Fitting an antibody Fv to a HicA family toxin

The site posed a problem of mixed chemistry. On the target, a bacterial addiction module toxin of the HicA family, basic side chains (K15, K16, R34, R38) lay among greasy strand residues (V20, L21, V22, M32, M39) and beside a polar loop running from R34 to T36. A binder had to accommodate charge, hydrophobic surface and exposed backbone together.

Target sequence: MPKRLNAREIEAFLKKGGFVLVSQEGSHRKWMNRSTGRMVIVPMHQGKELPIGTMMSIIKGSGLSKDFFGL

Starting heavy and light variable domains: VH: QVKLVESGGGVVQPGRSLRLSCEASGFTFSINGIHWVRQAPGKGLEWVAVIGDSGDEKYYADSVKGRFTISRDNSKNTVFMQMDSLRAEDTAVYYCHREIYLGGYYEDYWGQGTLVTVSS VL: DIQMTQSPSTLSASVGDRVTITCRASQFIDTDLAWYQQKPGKAPKLLIYKASNLHSGVPSRFSGSGSETHFTLTISSLQPDDVATYYCQELYKLPATFGQGTKVEIK

Folding the sequences together gives this model.
């Protein structure tokens, strides 16, 4: 089974990768990389794994490698 | 070597506009966001704005939102800040600032600053 | 927005004294805090990142500690070259807020 991360785990990796929180609107949290200025939005699901498509879209948008996330 | 050089500061009356420039060299400009930080004379540092590497993502401090517009031209390795409806409290030295955060390491680079004075 | 409160605003001490500057955040910022030194007419210079990591080239008499909301910068033995204004900055979110500064003087 492909490894999946929950929203909290994704945000922890984003933080290690230089992202900072910009804002939150409802269950969506916007993050920006301080070095590149790239932006991703993380939907918060109370500990549930993110849908695979959502997780991969965040990783792609972050500009960080899949390996950086332990995948 | 990394170098950031601000220009475009000057003395203007309230309600007028200025355009600041930050010219960069010594690093791959097109993959870096650039921040502006200002410091009023005798006062502390205030973060003002950031622009992402492509120019699509921009964020502003509430104190300048709606009046300042950040932009970039990657072919000229330059970030611009258009400052409209200037107020006396905008008087400051304006620095452009580059941040690097990799694997727990943090480095930063500052320009020399350019002075903007808004007075009647 | 996160408010960063530094104390004291001004500090006078003798050469060789131990100097402590504090910085308090209005909310949790983990260890995402930097300390800067600024001398008149110059841009700020990074001293400490991630609350406790000494930046390359910074004298070992500087140290930082703290987490969550309470942070300190310590100069173990104040030197004349340390006369400057010191700022903390949170790097936890945007806007990345600075403290108001602490001016350190030799008495």

Numbering runs sequentially along each chain, and binder residues are labelled heavy or light. Each step was compared with the reference, the best design up to that point. All structures and binding effects were computed, not measured, and may be mistaken.

1. Light L94->M made the modelled interaction stronger and was carried forward. In CDR-L3, the leucine had rested against target V20 and V22, with a backbone hydrogen bond to L21. Methionine kept all this and also reached target M32, so its longer, flexible chain probably suited the greasy strands. The gain came despite a lost salt bridge between light D30 and target K15.

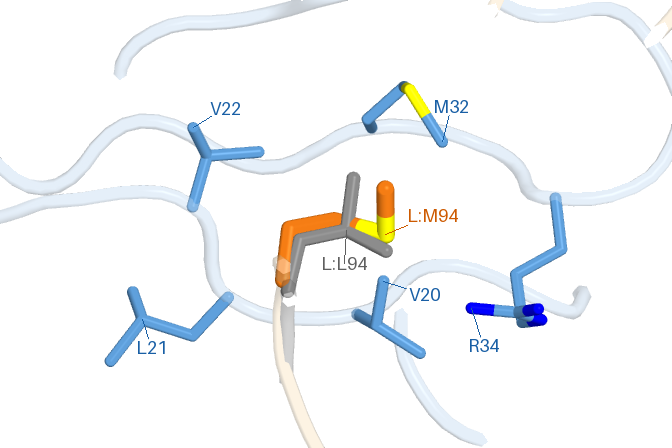
Light L94->M beside target V20, L21, V22 and M32, with the old side chain gray, the new one orange and target residues blue. Each close-up shows one of several predicted models, with close polar atoms joined by dashes; the text follows the consensus of the predictions, so the two can differ.

2. Heavy E99->W was predicted to be very harmful. This CDR-H3 glutamate had formed a salt bridge with target R34 and a backbone hydrogen bond to S35. The variant could not be placed reliably, plausibly because a bulky, neutral ring had replaced the arginine's charge partner.

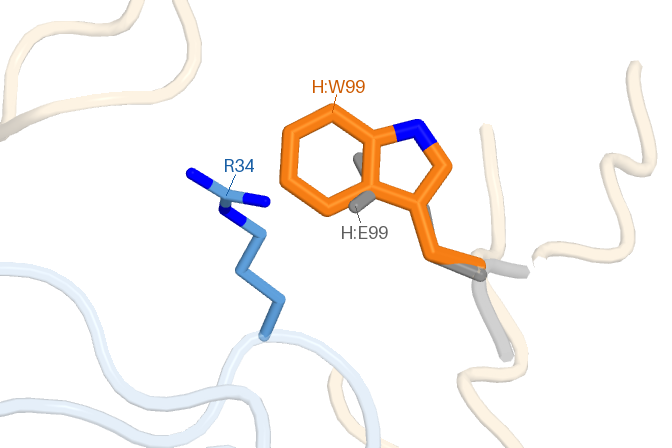
Heavy E99->W beside target R34.

3. Light Y92->N was predicted to be harmless but brought no gain, so the reference stayed. Tyrosine and asparagine alike only grazed target K15, V20 and L21. Although a few contacts shifted elsewhere, the ring appeared dispensable.

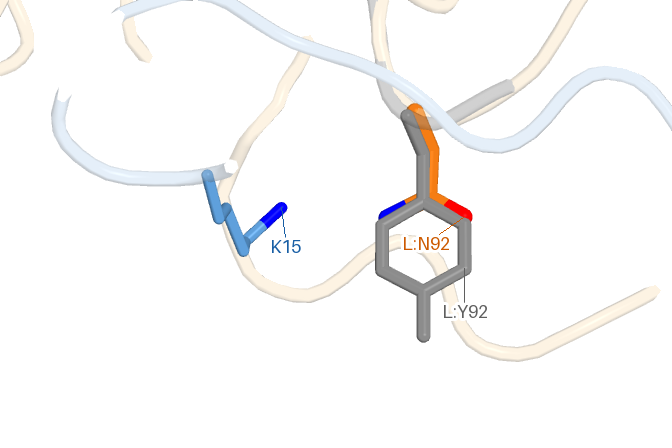
Light Y92->N beside target K15.

4. Heavy G52->D + heavy Y59->N + heavy G103->Q made the modelled interaction much weaker. Heavy G52 had skimmed target T36 and G37, heavy Y59 had leaned on V22, and heavy G103 had bonded to the K16 backbone. Crowding at a former glycine or lost hydrophobic contact could be responsible, but no dependable complex emerged to tell them apart.

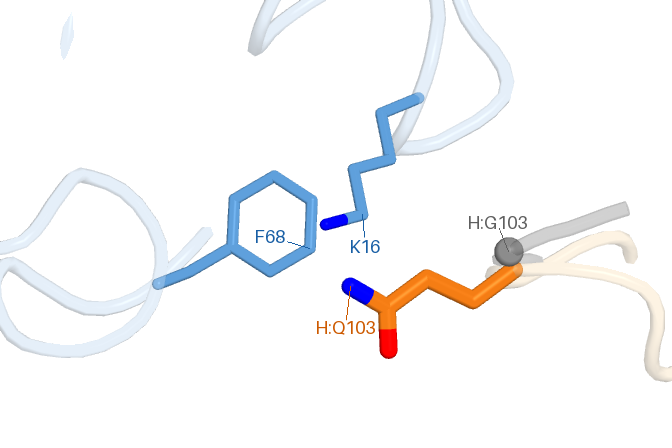
Heavy G103->Q beside target K16 and F68.

5. Heavy H35->L was expected to give a far weaker binder, with no settled orientation on the target. The histidine had hydrogen-bonded to the backbone of target R34. A leucine side chain cannot do that, which suggests that this polar contact helped locate the loop.

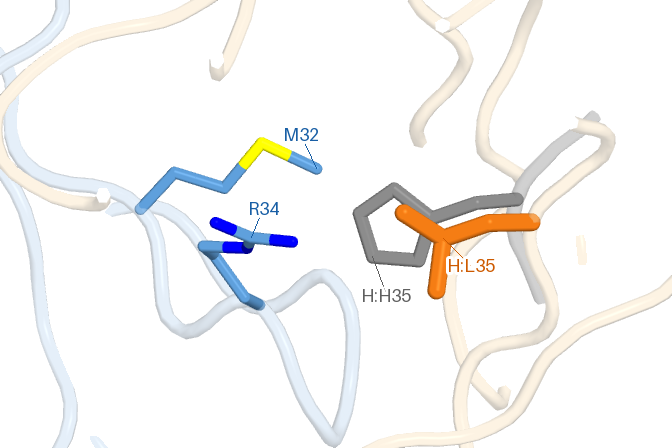
Heavy H35->L beside target M32 and R34.

6. With heavy Y101->M + heavy G103->I, the modelled interaction got far weaker and its geometry became uncertain. Heavy Y101 had covered target G18 and made a backbone hydrogen bond to S35, while heavy G103 had bonded to the K16 backbone. Losing the flat ring or adding a branched side chain may each have disturbed CDR-H3.

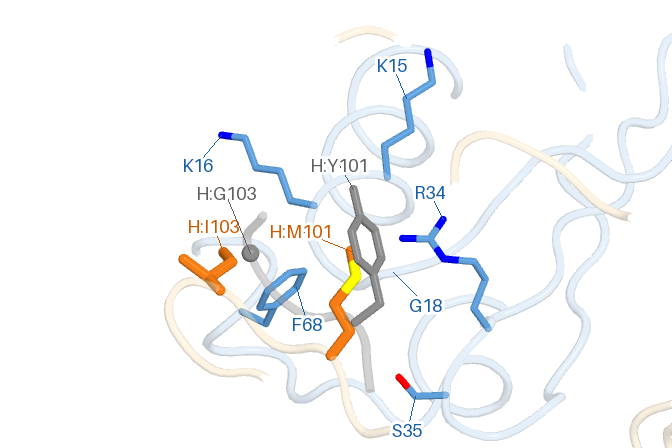
Heavy Y101->M + heavy G103->I near target K16, G18 and S35.

7. Heavy N32->Q + heavy E99->Y was predicted to be very harmful, leaving no trustworthy complex. Heavy N32 had only brushed target S35 and T36. Removing the acid that paired with target R34 was the likelier cause, given step 2, though it was not isolated here.

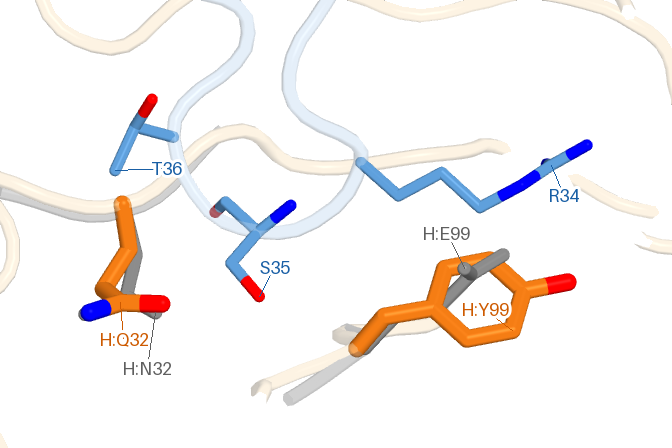
Heavy N32->Q + heavy E99->Y near target R34, S35 and T36.

8. Heavy G33->K + heavy Y101->D was expected to yield a much weaker binder, and its placement was unreliable. Heavy G33 had met target S35 and T36 backbone to backbone, a close approach that probably left little room for lysine. The aspartate also took away the ring over target G18, so the blame could not be assigned.

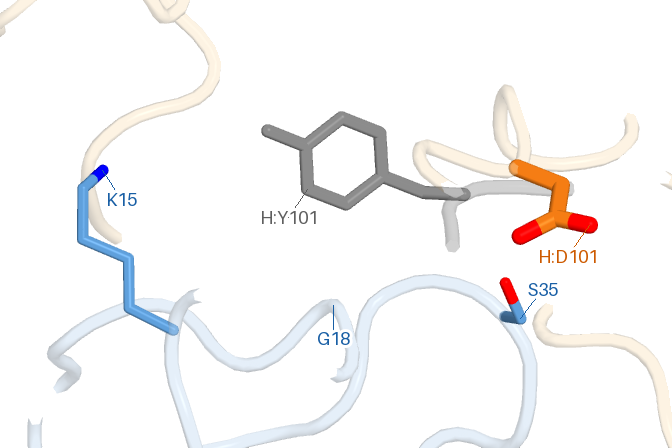
Heavy Y101->D laid onto the earlier design's pose, near target K15, G18 and S35.

9. Heavy I100->G weakened the modelled interaction greatly and left the binding mode unresolved. The isoleucine had scarcely met target S35, so direct contacts did not explain this. It may have supported the shape of CDR-H3, which glycine would loosen.

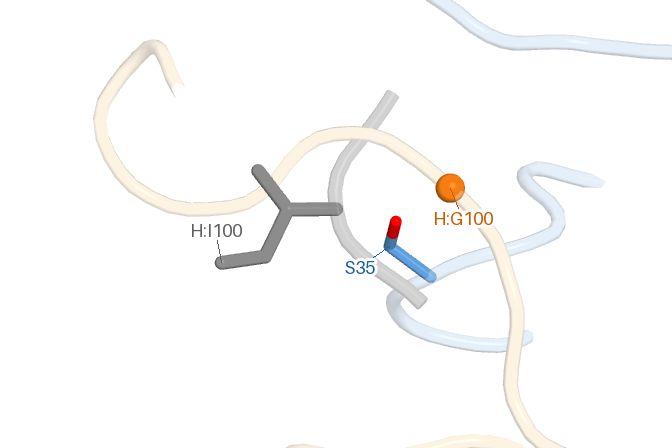
Heavy I100->G beside target S35.

10. Heavy Y59->L + heavy L102->F made the modelled interaction much stronger, and both edits entered the reference. Leucine at heavy 59 preserved the contact with target V22. Phenylalanine at heavy 102 stayed against target G17 and added F68, while light K50 no longer sat near the like charge of target K15. The new aromatic contact was an attractive explanation, but neither edit was tested alone.

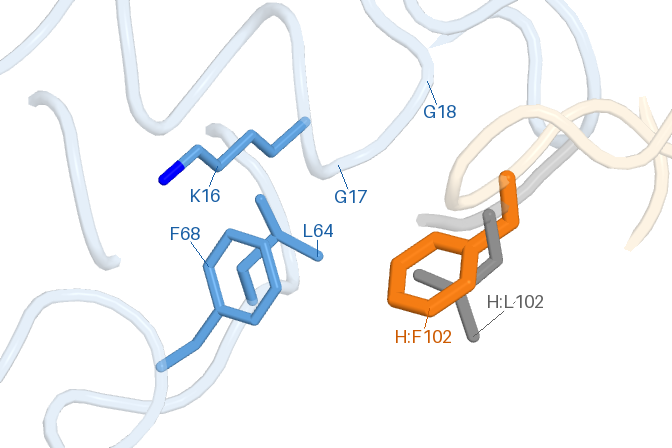
Heavy L102->F beside target G17 and F68.

11. Heavy D53->N + heavy G103->D + light K93->R was predicted to be helpful, and all were carried forward. Heavy N53 gave up the salt bridge to target R38 but kept the backbone bond to T36. Heavy D103 retained the backbone bond to target K16. Light R93 still lay against target L21 and added hydrogen bonds involving the V22 backbone and R34. These may have outweighed the losses, which included the contacts of light M94 with target V22 and M32, though the credit could not be divided.

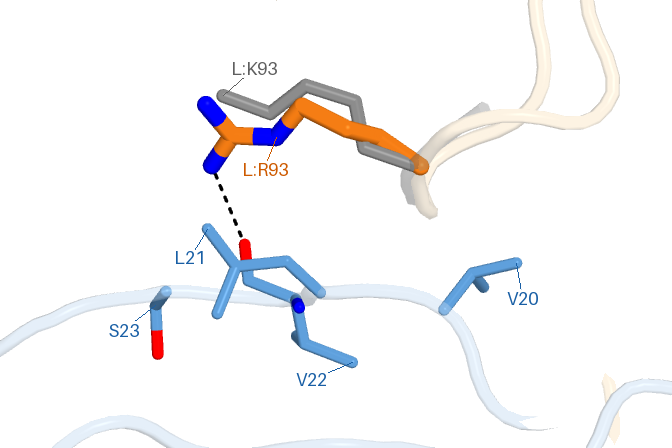
Light K93->R beside target V20, L21, V22 and S23.

12. After heavy L59->S + heavy E99->S + heavy Y101->I, the modelled interaction was far weaker, with no credible arrangement. The edits removed the leucine against target V22, the acid paired with R34, and the ring that now covered both G18 and R34. Any of these losses could have mattered.

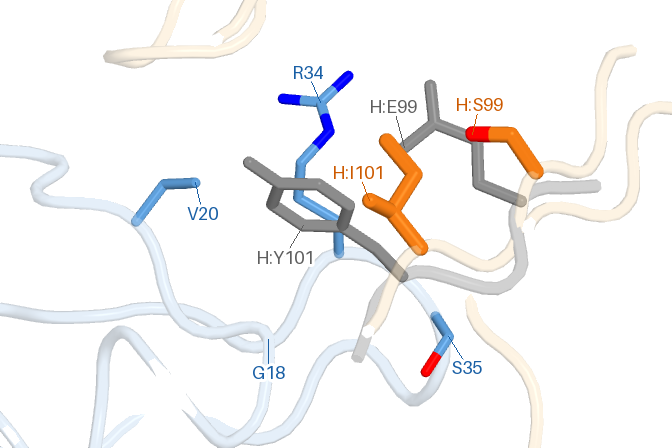
Heavy E99->S + heavy Y101->I near target G18, R34 and S35.

13. Heavy E99->Y + heavy F102->N was expected to make a far weaker binder. Tyrosine lay against target R34 but could not replace the salt bridge, and asparagine let go of G17 and F68. The backbone bonds from heavy Y101 to target S35 and heavy D103 to target K16 also disappeared. New contacts elsewhere evidently did not compensate for the disrupted CDR-H3.

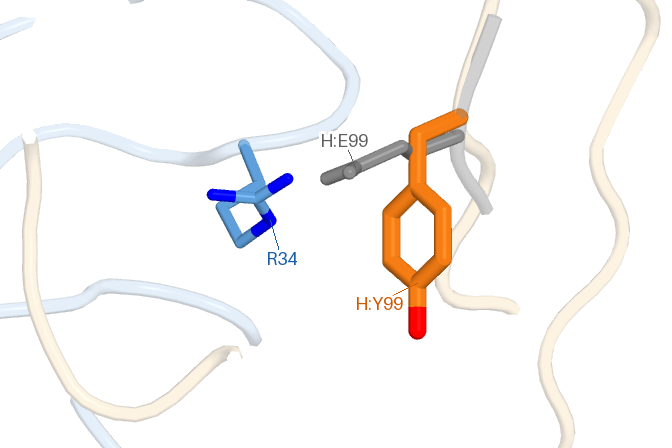
Heavy E99->Y beside target R34.

14. Heavy G33->K + light D32->E was predicted to be very harmful, and the Fv found no reliable position. Light D32 had formed a salt bridge with target K15, and glutamate preserved that charge at greater length. Suspicion therefore fell more on lysine crowding target S35 and T36, as in step 8, without proof.

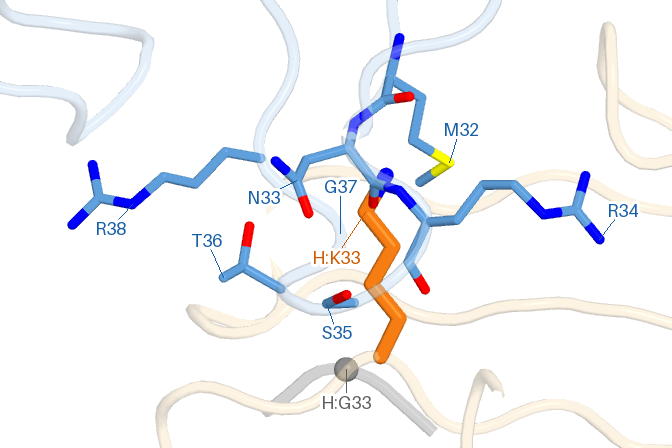
Heavy G33->K laid onto the earlier design's pose, near target R34, S35 and T36.

15. With heavy N32->D + heavy E57->Q + light Y92->E, the modelled interaction got weaker. Heavy 32 remained marginal to target S35 and T36, and heavy 57 stayed against M39. Light E92 gained a salt bridge to target K15, while light R93 lost its bond to the V22 backbone. The contacts gave no clear cause, but an added ion pair did not ensure a gain.

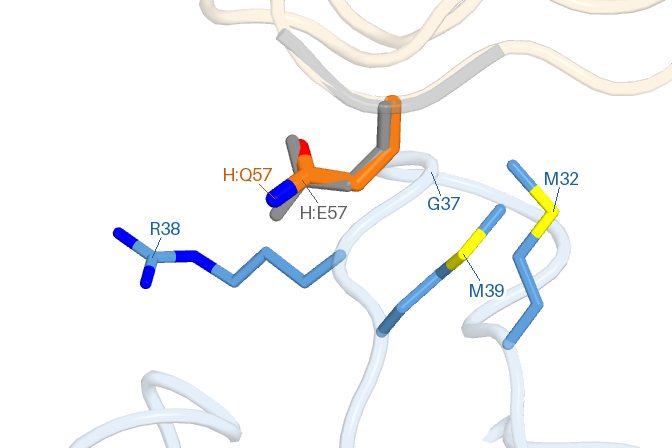
Heavy E57->Q beside target M32, R38 and M39.

16. Heavy I31->V + heavy N32->F + heavy D103->Y was expected to produce a much weaker binder. Heavy 31 and 32 stayed at the fringe of the target loop. Tyrosine at heavy 103 reached target F68 but lost the backbone bond to K16, possibly a poor exchange, although the other edits could have contributed.

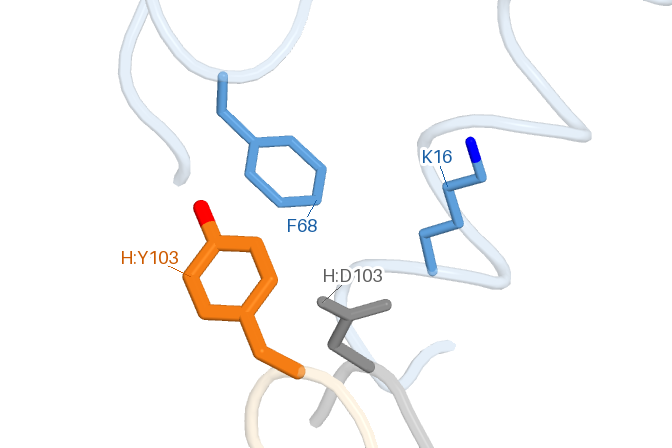
Heavy D103->Y beside target K16 and F68.

17. Heavy N32->K + heavy G33->A + light Q89->P left the modelled interaction far weaker. Heavy A33 kept the backbone bond to target S35 but merely pressed against T36, hinting that even a methyl group intruded. Heavy K32 remained peripheral. Light P89 lost a faint contact with target R34 and might also have distorted the base of CDR-L3.

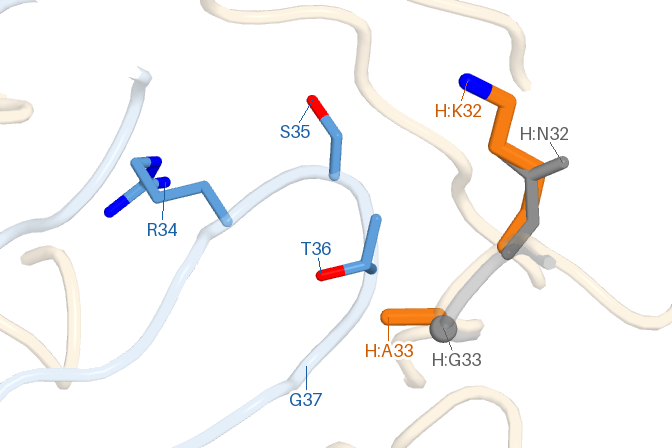
Heavy N32->K + heavy G33->A near target R34, S35 and T36.

18. Heavy L59->E + light Y92->R was predicted to be very harmful. The glutamate kept target V22, reached M39 and formed a salt bridge with K30. However, light R92 brought positive charge near target K15, light R93 lost its hydrogen bonds to target V22 and R34, and light L91 left R34. Repulsion, or the cost of placing an acid against greasy residues, may have outweighed the new ion pair.

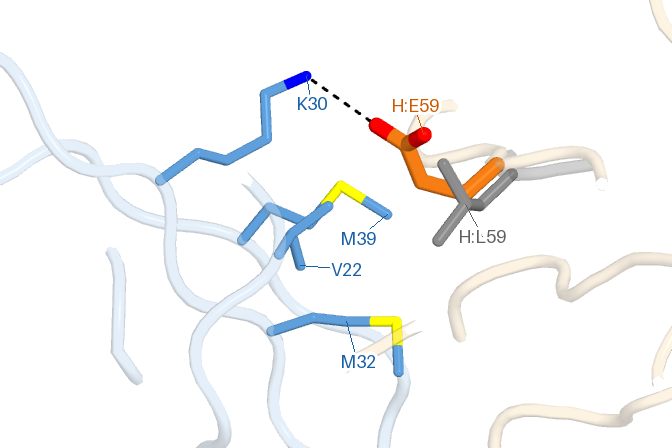
Heavy L59->E beside target V22, K30 and M39.

The best design was the reference from step 11, carrying heavy D53->N + heavy Y59->L + heavy L102->F + heavy G103->D + light K93->R + light L94->M. It was expected to be a much stronger binder than the start, and its interface was predicted with confidence.

Final sequences: VH: QVKLVESGGGVVQPGRSLRLSCEASGFTFSINGIHWVRQAPGKGLEWVAVIGNSGDEKLYADSVKGRFTISRDNSKNTVFMQMDSLRAEDTAVYYCHREIYFDGYYEDYWGQGTLVTVSS VL: DIQMTQSPSTLSASVGDRVTITCRASQFIDTDLAWYQQKPGKAPKLLIYKASNLHSGVPSRFSGSGSETHFTLTISSLQPDDVATYYCQELYRMPATFGQGTKVEIK

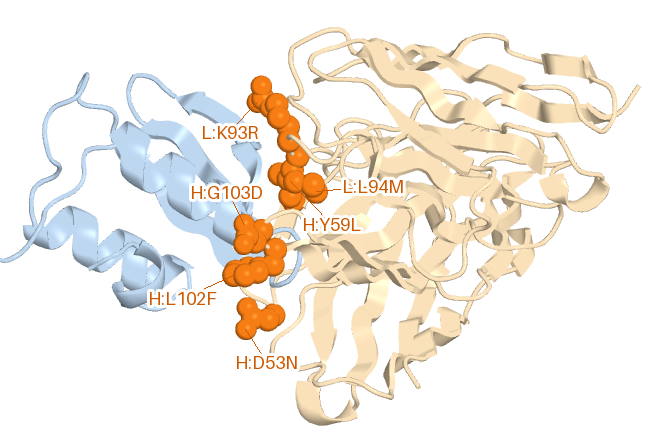
The final complex, with the target pale blue, the binder pale orange and side chains that differ from the start shown as orange spheres.

Overall, the predictions favored a close polar grip on the target's R34 to T36 loop: glutamate at heavy 99 for R34, histidine at heavy 35 for its backbone, glycine at heavy 33, and a backbone bond from heavy 53 to T36. Isoleucine at heavy 100 seemed to provide support. Near the target helices, they favored rings at heavy 101 and 102 over G18, G17 and F68, a backbone bond from heavy 103 to K16, and the retained acid at light 32 facing K15. Along the target strands, they favored methionine at light 94 and leucine at heavy 59 against V20 and V22, with arginine at light 93 supplying hydrogen bonds.

The predictions disfavored removing heavy E99, H35 or I100. Less certainly, because the edits came in groups, they also disfavored enlarging heavy G33, removing the rings at heavy 101 and 102, placing positive charge beside target K15, and gaining peripheral salt bridges at the expense of backbone hydrogen bonds.